Interface mutations in a minibinder designed against YdiZ

The starting design was a helical minibinder of 81 residues, modelled against YdiZ, an uncharacterized protein from Escherichia coli O157:H7. Its second and third helices and nearby loops lay across the target's strands, loops and one helix end.

Target sequence: MASGDLVRYVITVMLHEDTLTEINELNNYLTRDGFLLTMTDDEGNIHELGTNTFGLISTQSEEEIRELVSGLTQSATGKDPEITITTWEEWNSNRK

Starting binder sequence: SRIMRAMRILRRRLREFLEEIEEISGEPLDDVIANIPNMSATGLLNQADTFLEYFGKMSSDAQELIRELRKAVRELREALQ

Predicted complex (target, then binder):
Amino acid sequence: MASGDLVRYVITVMLHEDTLTEINELNNYLTRDGFLLTMTDDEGNIHELGTNTFGLISTQSEEEIRELVSGLTQSATGKDPEITITTWEEWNSNRK
Amino acid sequence: SRIMRAMRILRRRLREFLEEIEEISGEPLDDVIANIPNMSATGLLNQADTFLEYFGKMSSDAQELIRELRKAVRELREALQ
């Protein structure tokens, strides 16, 4: 069986000295592939994730997601990103 | 075109399936559903695969939706060849 747990990930893509064009292209490439700019919590509240930060609801592993995001970022910007991945639960609990 | 028609059908079937999952499971999927019109063919196929993989064993009430979604996925894949 190829299925894993369904996980809500939050992915931050660090691009050094990024431009508005690169930010827009990154948003377009990732959202077209199913990544999200917001995440809705269990109470129905919608949370914007912030610049270069994306949600993904997926059964893939963190490693598979890192490779996917790296490839999409290279396609969108031509840059190799530093990528941080956490769960929505940890992201939301650490926000202040 | 054949691809555009297959994408339109897949978008509709994916939305219907995700809405049923939301009702049955309580999983908040509003953000995914709202993004469906923006998704590329690859995005639609990957999202359908994800949710079929995890939720495709649901109750008999959802089996028609699952069958129709699988058909829409197959038809888009064939149109892309």
């Amino acid at each position: 069986m190829a299925s894993g747990d369904l996980v809500r990930y939050v992915i931050t893509v660090m691009l050094h000295e990024d431009t508005l064009t690169e930010i827009n292209e990154l948003n377009n490439y990732l959202t077209r592939d199913g990544f999200l700019l917001t995440m809705t919590d269990d109470e129905g509240n919608i949370h914007e994730l912030g610049t270069n930060t994306f949600g993904l609801i997926s059964t893939q592993s963190e490693e598979e997601i890192r490779e996917l995001v790296s490839g999409l970022t290279q396609s969108a910007t031509g840059k190799d990103p530093e990528i941080t991945i956490t769960t929505w639960e940890e992201w939301n609990s650490n926000r202040k | 075109s054949r691809i555009m028609r297959a994408m339109r059908i897949l978008r509709r079937r994916l939305r219907e399936f995700l809405e049923e999952i939301e009702e049955i499971s309580g999983e908040p999927l509003d953000d995914v559903i709202a993004n469906i019109p923006n998704m590329s063919a690859t995005g639609l196929l990957n999202q359908a695969d994800t949710f079929l993989e995890y939720f495709g064993k649901m109750s008999s009430d959802a089996q028609e939706l699952i069958r129709e979604l699988r058909k829409a996925v197959r038809e888009l894949r064939e149109a892309l060849q």

Binder V32, F51, Y54 and F55 covered a hydrophobic patch formed by target L6, L36 and I57. Binder D31 hydrogen-bonded to target T38 and T40, while binder N35, N38 and S40 bonded to the target stretch from T31 to F35. All structures and outcomes described here are computational predictions, untested by experiment.

Round 1 combined E to Y at position 27, N to Q at position 38 and S to E at position 40. The original residues had made, respectively, a salt bridge to target R8, a hydrogen bond to target T31 and bonds to the target R32 backbone. The variant's predicted affinity was maintained, and the starting design was retained. Binder Y27 lay against target L6 and I57, binder Q38 lost the hydrogen bond, and binder E40 formed a salt bridge with target R32. Gains and losses may have cancelled.

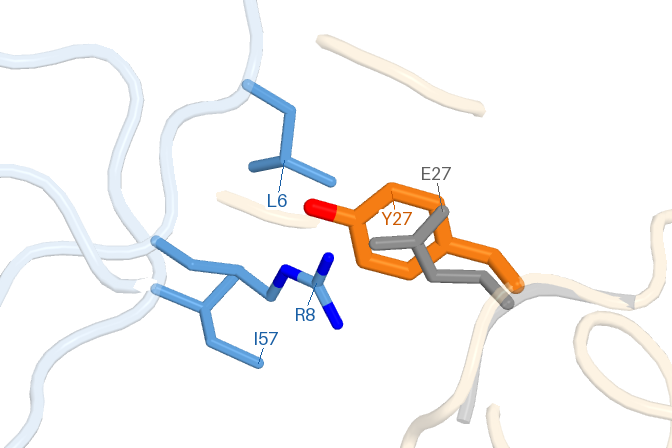
E to Y at position 27, with the old side chain gray, the new one orange, and target L6, R8 and I57 blue. Throughout, dashed lines are the polar contacts of just the one model drawn; only those that persist from model to model count as bonds in the text.

Round 2 introduced S to D at position 40, replacing the loop serine bonded to the target R32 backbone. Compared with the starting design, this binder showed a large loss of predicted affinity. It could not be placed reliably on the target. Since glutamate had been tolerated alongside other mutations, charge alone seemed an unlikely cause; the shorter aspartate may have held its carboxylate too near the target backbone.

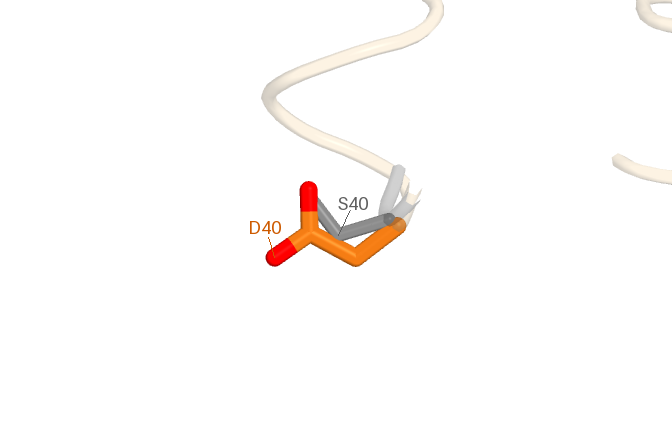
S to D at position 40, with the old binder laid onto the new pose.

Round 3 tested M to E at position 39, a loop residue that had only grazed target T31, R32 and G34. The variant was predicted to bind far less avidly than the starting design. The glutamate found no stable partner, the binder shifted, and its E27 and P28 lost their contacts with target R8. A charge may have been poorly accommodated at this point in the loop.

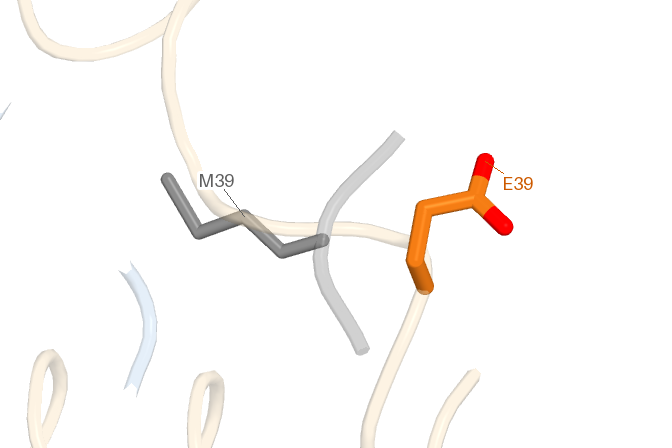
M to E at position 39, with the old binder laid onto the new pose.

Round 4 changed N to R at position 46, where the third helix had lightly touched target D33. Binding was expected to be slightly stronger than the starting design's, and this variant became the best design so far. The arginine formed a salt bridge with target D33 and rested against target L68, probably because it offered both positive charge and reach.

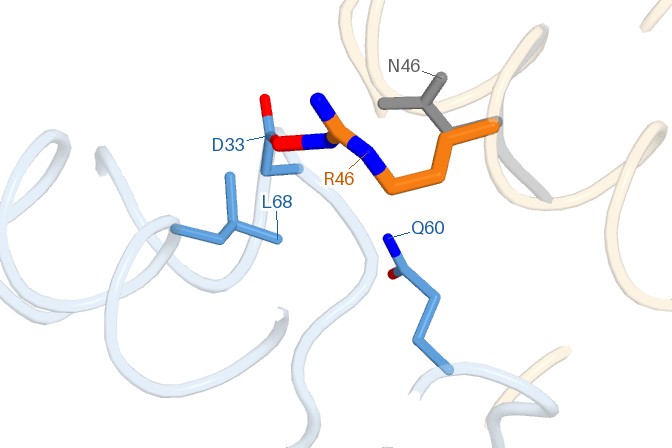
N to R at position 46, with target D33, Q60 and L68.

Round 5 combined D to Y at position 31, T to Y at position 42 and F to S at position 55. The aspartate had bonded to target T38 and T40, the threonine had brushed target D33, and the phenylalanine had covered target L6. When these mutations entered the best design so far, predicted binding declined. Binder Y31 met target I46 instead, binder Y42 remained marginal, and binder S55 made no lasting contact. Lost hydrogen bonds and lost hydrophobic cover could both have contributed.

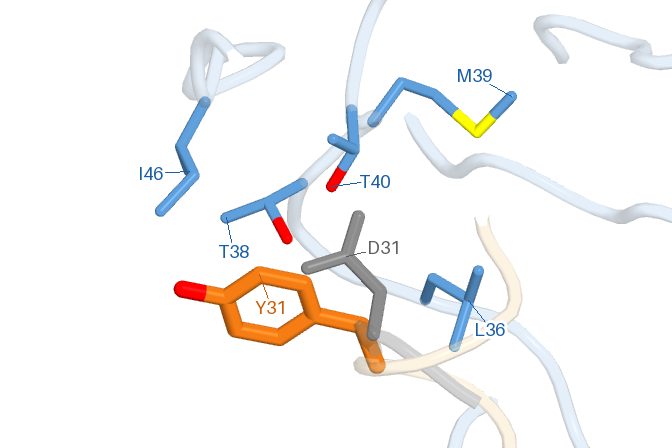
D to Y at position 31, with target L36, T38, M39, T40 and I46.

Round 6 introduced G to K at position 43, a third-helix site in faint contact with target R32 and D33. The variant's predicted affinity decreased sharply, and no reliable binding arrangement emerged. Glycine may have allowed a close approach that left no room for lysine, despite the nearby negative charge.

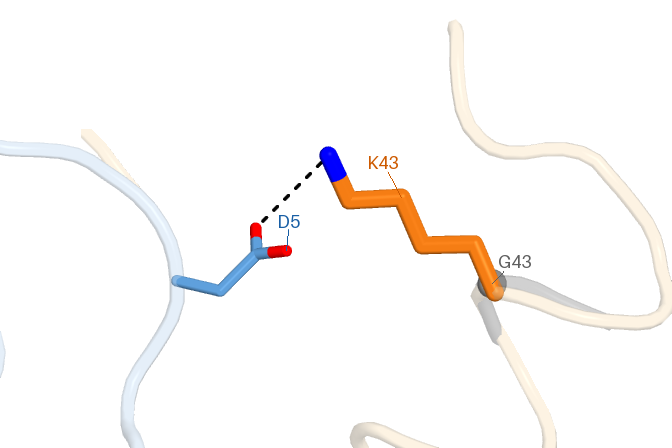
G to K at position 43, with target D5 and the old binder laid onto the new pose.

Round 7 tested N to Q at position 38 alone, replacing the second-helix asparagine bonded to target T31. Compared with the best design so far, this binder showed a loss of predicted affinity. The glutamine merely grazed target R32, suggesting that its extra methylene spoiled the hydrogen-bond geometry. The accompanying mutations in round 1 may have masked this cost.

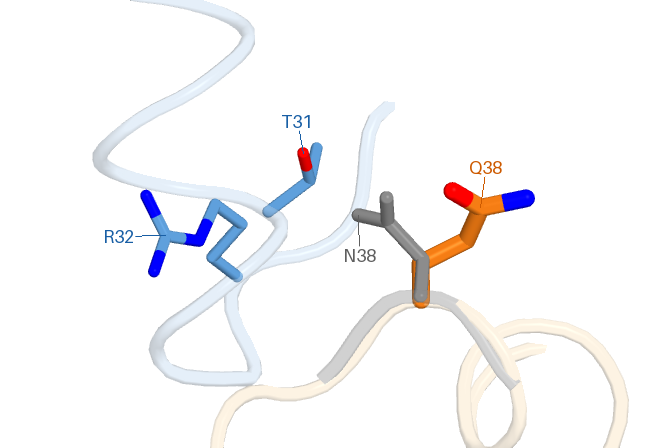
N to Q at position 38, with target T31 and R32.

Round 8 combined N to T at position 38, F to W at position 51 and Y to Q at position 54. The asparagine had bonded to target T31, the phenylalanine had contacted target I57, and the tyrosine had covered target D5, L6 and T59. The variant was predicted to bind far less avidly than the best design so far. Binder T38 lacked the hydrogen bond, binder W51 lay against target L6, and binder Q54 engaged only target T59. The missing bond echoed round 7, but altered aromatic packing could also have mattered.

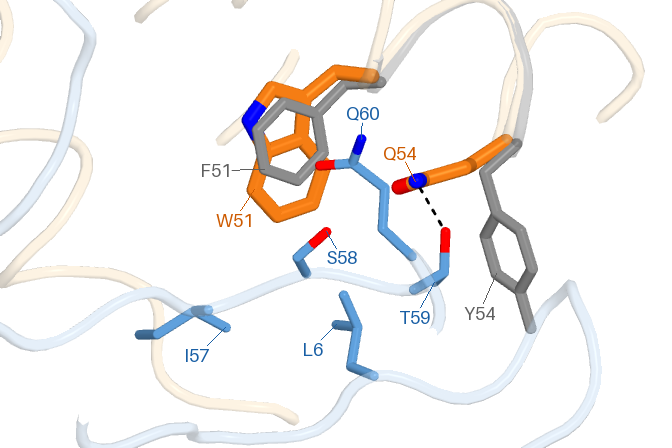
Y to Q at position 54 and F to W at position 51, with target L6, I57 and T59 and the old binder laid onto the new pose.

Round 9 brought together P to T at position 28, G to K at position 43 and R to F at position 46. The loop proline had contacted target R8 and T40, the glycine had skirted target R32 and D33, and the arginine had engaged target D33 and L68. Binding was expected to be far weaker than for the best design so far. The complex was too uncertain to assign contacts. The lysine might have sufficed, given round 6, so the other mutations could not be judged.

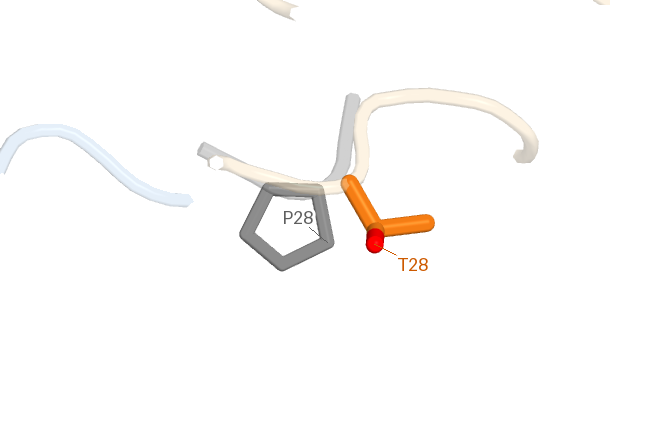
P to T at position 28, with the old binder laid onto the new pose.

Round 10 changed E to I at position 27, the loop site paired with target R8. With this mutation, predicted binding held steady, and the best design so far was retained. The isoleucine only brushed target L6, while binder L29 gained contact with target I57. The salt bridge therefore appeared dispensable.

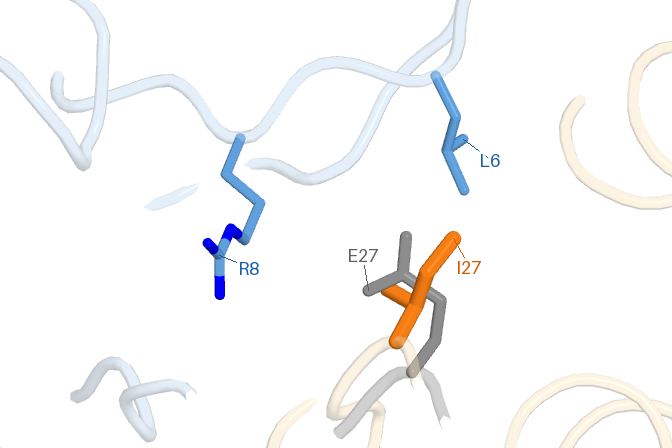
E to I at position 27, with target L6 and R8.

Round 11 introduced T to R at position 42, where the third helix had made glancing contact with target D33. The variant's predicted affinity increased slightly, and the mutation was carried forward. Binder R42 formed a salt bridge with target D33. Lying one helical turn from binder R46, it probably reinforced the same charge pairing.

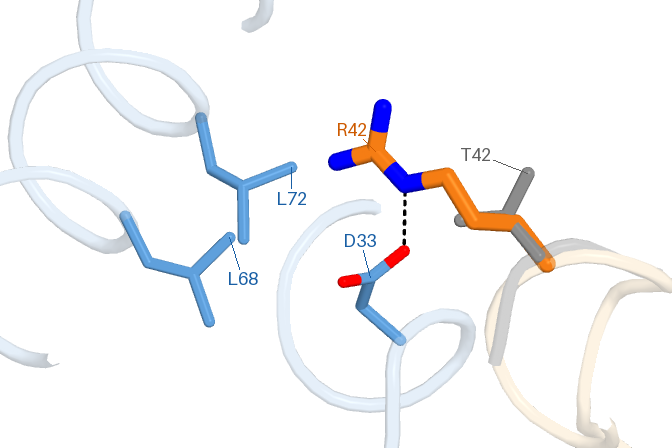
T to R at position 42, with target D33, L68 and L72.

Round 12 combined E to F at position 27, D to E at position 61 and E to K at position 68. Binder E27 had paired with target R8; the other sites, in the fourth helix, had no stable target contacts. Compared with the best design so far, this binder showed essentially no change in predicted affinity and was set aside. The phenylalanine lay against target L6, R8 and I57, while the other sites stayed unengaged. Binder P28 lost contact with target R8 and T40, possibly offsetting the new packing.

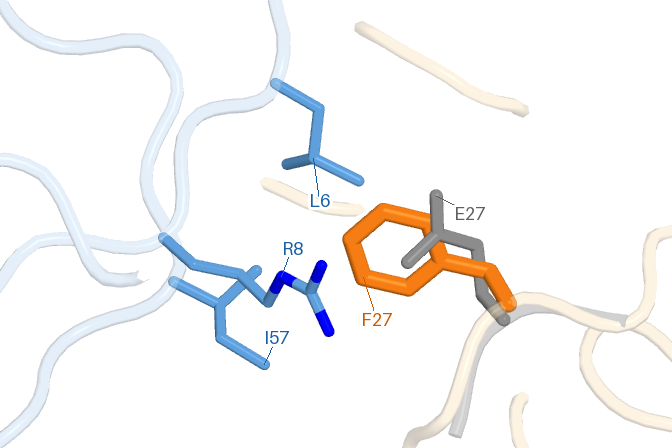
E to F at position 27, with target L6, R8 and I57.

Round 13 tested E to Q at position 22, D to P at position 31 and T to D at position 50. The glutamate had no regular target partner, the aspartate had bonded to target T38 and T40, and the threonine had rested on target S58. The variant was predicted to bind about as well as the best design so far and was not kept. Binder Q22 remained unengaged, and binder P31 contacted target L36, M39 and T40 without hydrogen bonds. Binder D50 bonded to target S58, T59 and Q60, perhaps compensating.

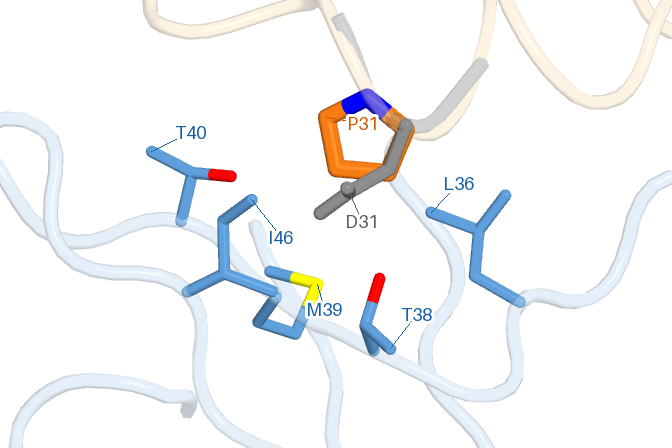
D to P at position 31, with target L36, T38, M39, T40 and I46.

Round 14 combined D to S at position 30, Q to T at position 47 and Y to A at position 54. The aspartate had bonded to target T40, the glutamine had contacted target G34, and the tyrosine had covered target D5, L6 and T59. Binding was expected to be slightly stronger than for the best design so far, and all three were carried forward. The serine and threonine scarcely reached the former partners, and the alanine retained only target L6. These diminished contacts did not explain the gain.

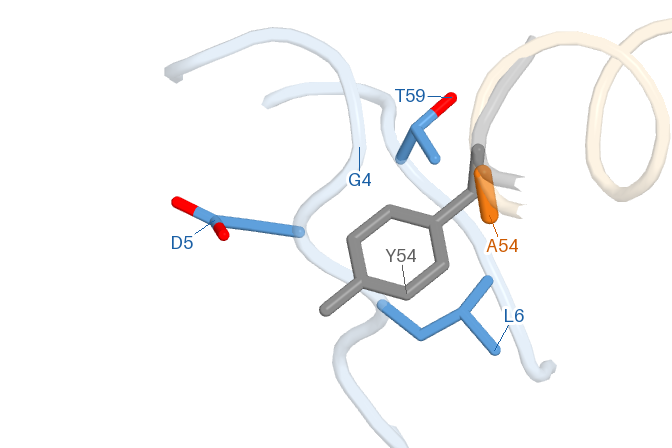
Y to A at position 54, with target G4, D5, L6 and T59.

Round 15 introduced I to R at position 9, R to N at position 46 and E to A at position 53. The isoleucine had no stable target contact, the arginine had engaged target D33 and L68, and the glutamate had contacted target S3 and T59. With these mutations, predicted binding held steady, and none was kept. Binder R9 stayed unengaged, while binder N46 and A53 made only faint contacts. Binder R42 may have been enough to satisfy target D33.

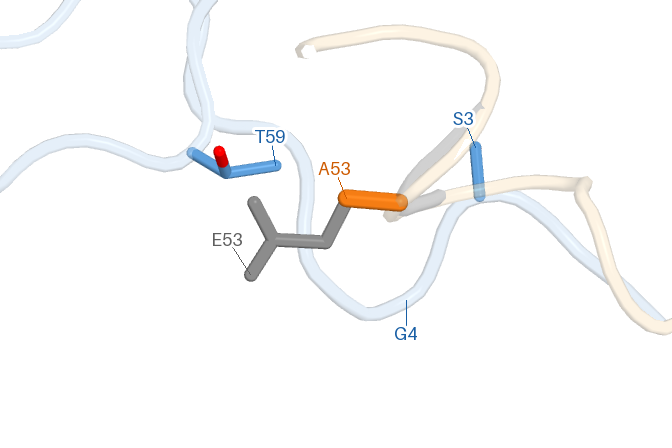
E to A at position 53, with target S3, G4 and T59.

Round 16 changed V to H at position 32, where the second helix had rested on target L36. The variant's predicted affinity decreased greatly. The histidine contacted target L36 and I57, but binder F51 lost its contact with target L6. A larger, more polar side chain probably fitted this hydrophobic patch poorly.

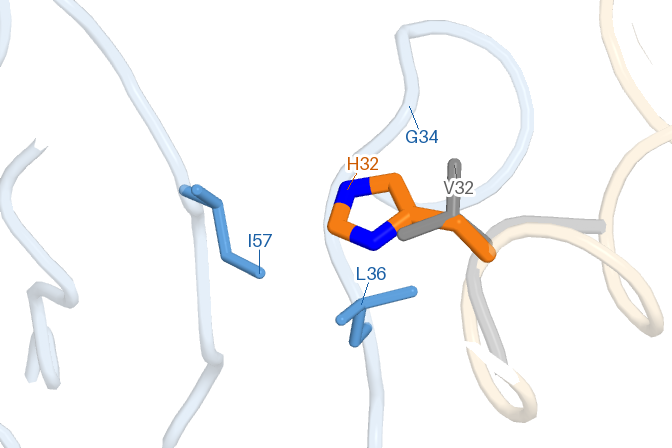
V to H at position 32, with target G34, L36 and I57.

Round 17 combined E to F at position 27, A to Y at position 54 and I to A at position 66. The glutamate had paired with target R8, the alanine had touched target L6, and the isoleucine had no lasting target contact. Compared with the best design so far, this binder showed a slight gain in predicted affinity and replaced it. Binder F27 covered target L6, R8 and I57, binder Y54 again spanned target D5, L6 and T59, and binder A66 stayed unengaged. Broader aromatic packing may have helped, but no single mutation could be credited, especially as F27 had appeared in a neutral variant and Y54 had been removed in an improved one.

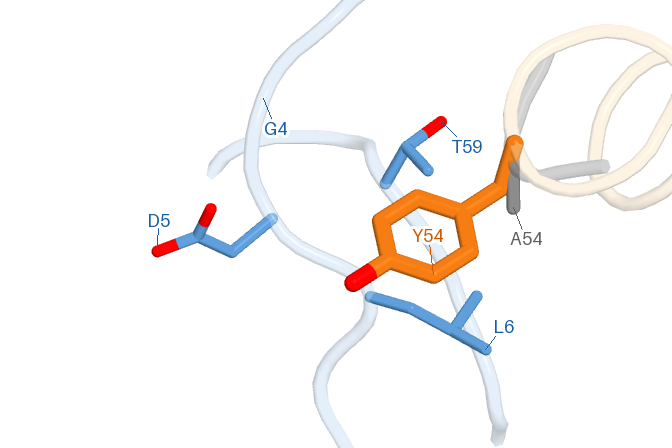
A to Y at position 54, with target G4, D5, L6 and T59.

Round 18 tested R to N at position 46 alone, replacing the arginine that engaged target D33 and L68. The variant was predicted to bind about as well as the best design so far, and the arginine was retained. The asparagine made no stable contact, again suggesting that binder R46 was largely redundant once binder R42 was present.

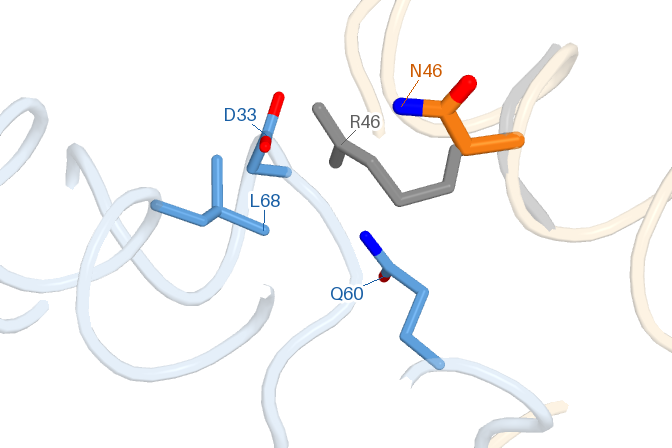
R to N at position 46, with target D33, Q60 and L68.

The best design overall came from round 17 and was predicted to bind far better than the starting design. It differed from the start by carrying F27, S30, R42, R46, T47 and A66.

Final binder sequence: SRIMRAMRILRRRLREFLEEIEEISGFPLSDVIANIPNMSARGLLRTADTFLEYFGKMSSDAQELARELRKAVRELREALQ

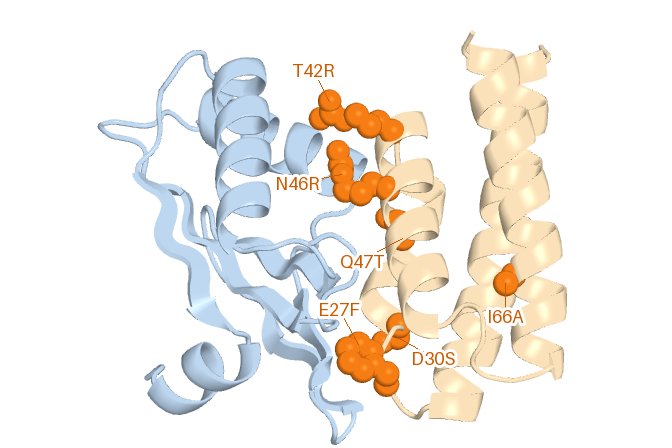
The final complex, with the target pale blue, the binder pale orange, and side chains that differ from the start as orange spheres.

Overall, the predictions favored arginine facing target D33 from binder position 42 or 46, with R46 dispensable once R42 was present. They also favored hydrophobic cover over target L6, L36 and I57, supplied in the best design by a compact valine at binder position 32 and aromatic residues at 27, 51, 54 and 55, although positions 27 and 54 accepted alternatives. Polar contacts came from binder N35, N38 and S40 along target T31 to F35, with asparagine preferred at position 38, and from binder D31 at target T38 and T40, where proline was tolerated in one combination. The predictions argued most clearly against histidine at binder position 32, glutamate at 39, aspartate at 40 and lysine in place of the glycine at 43.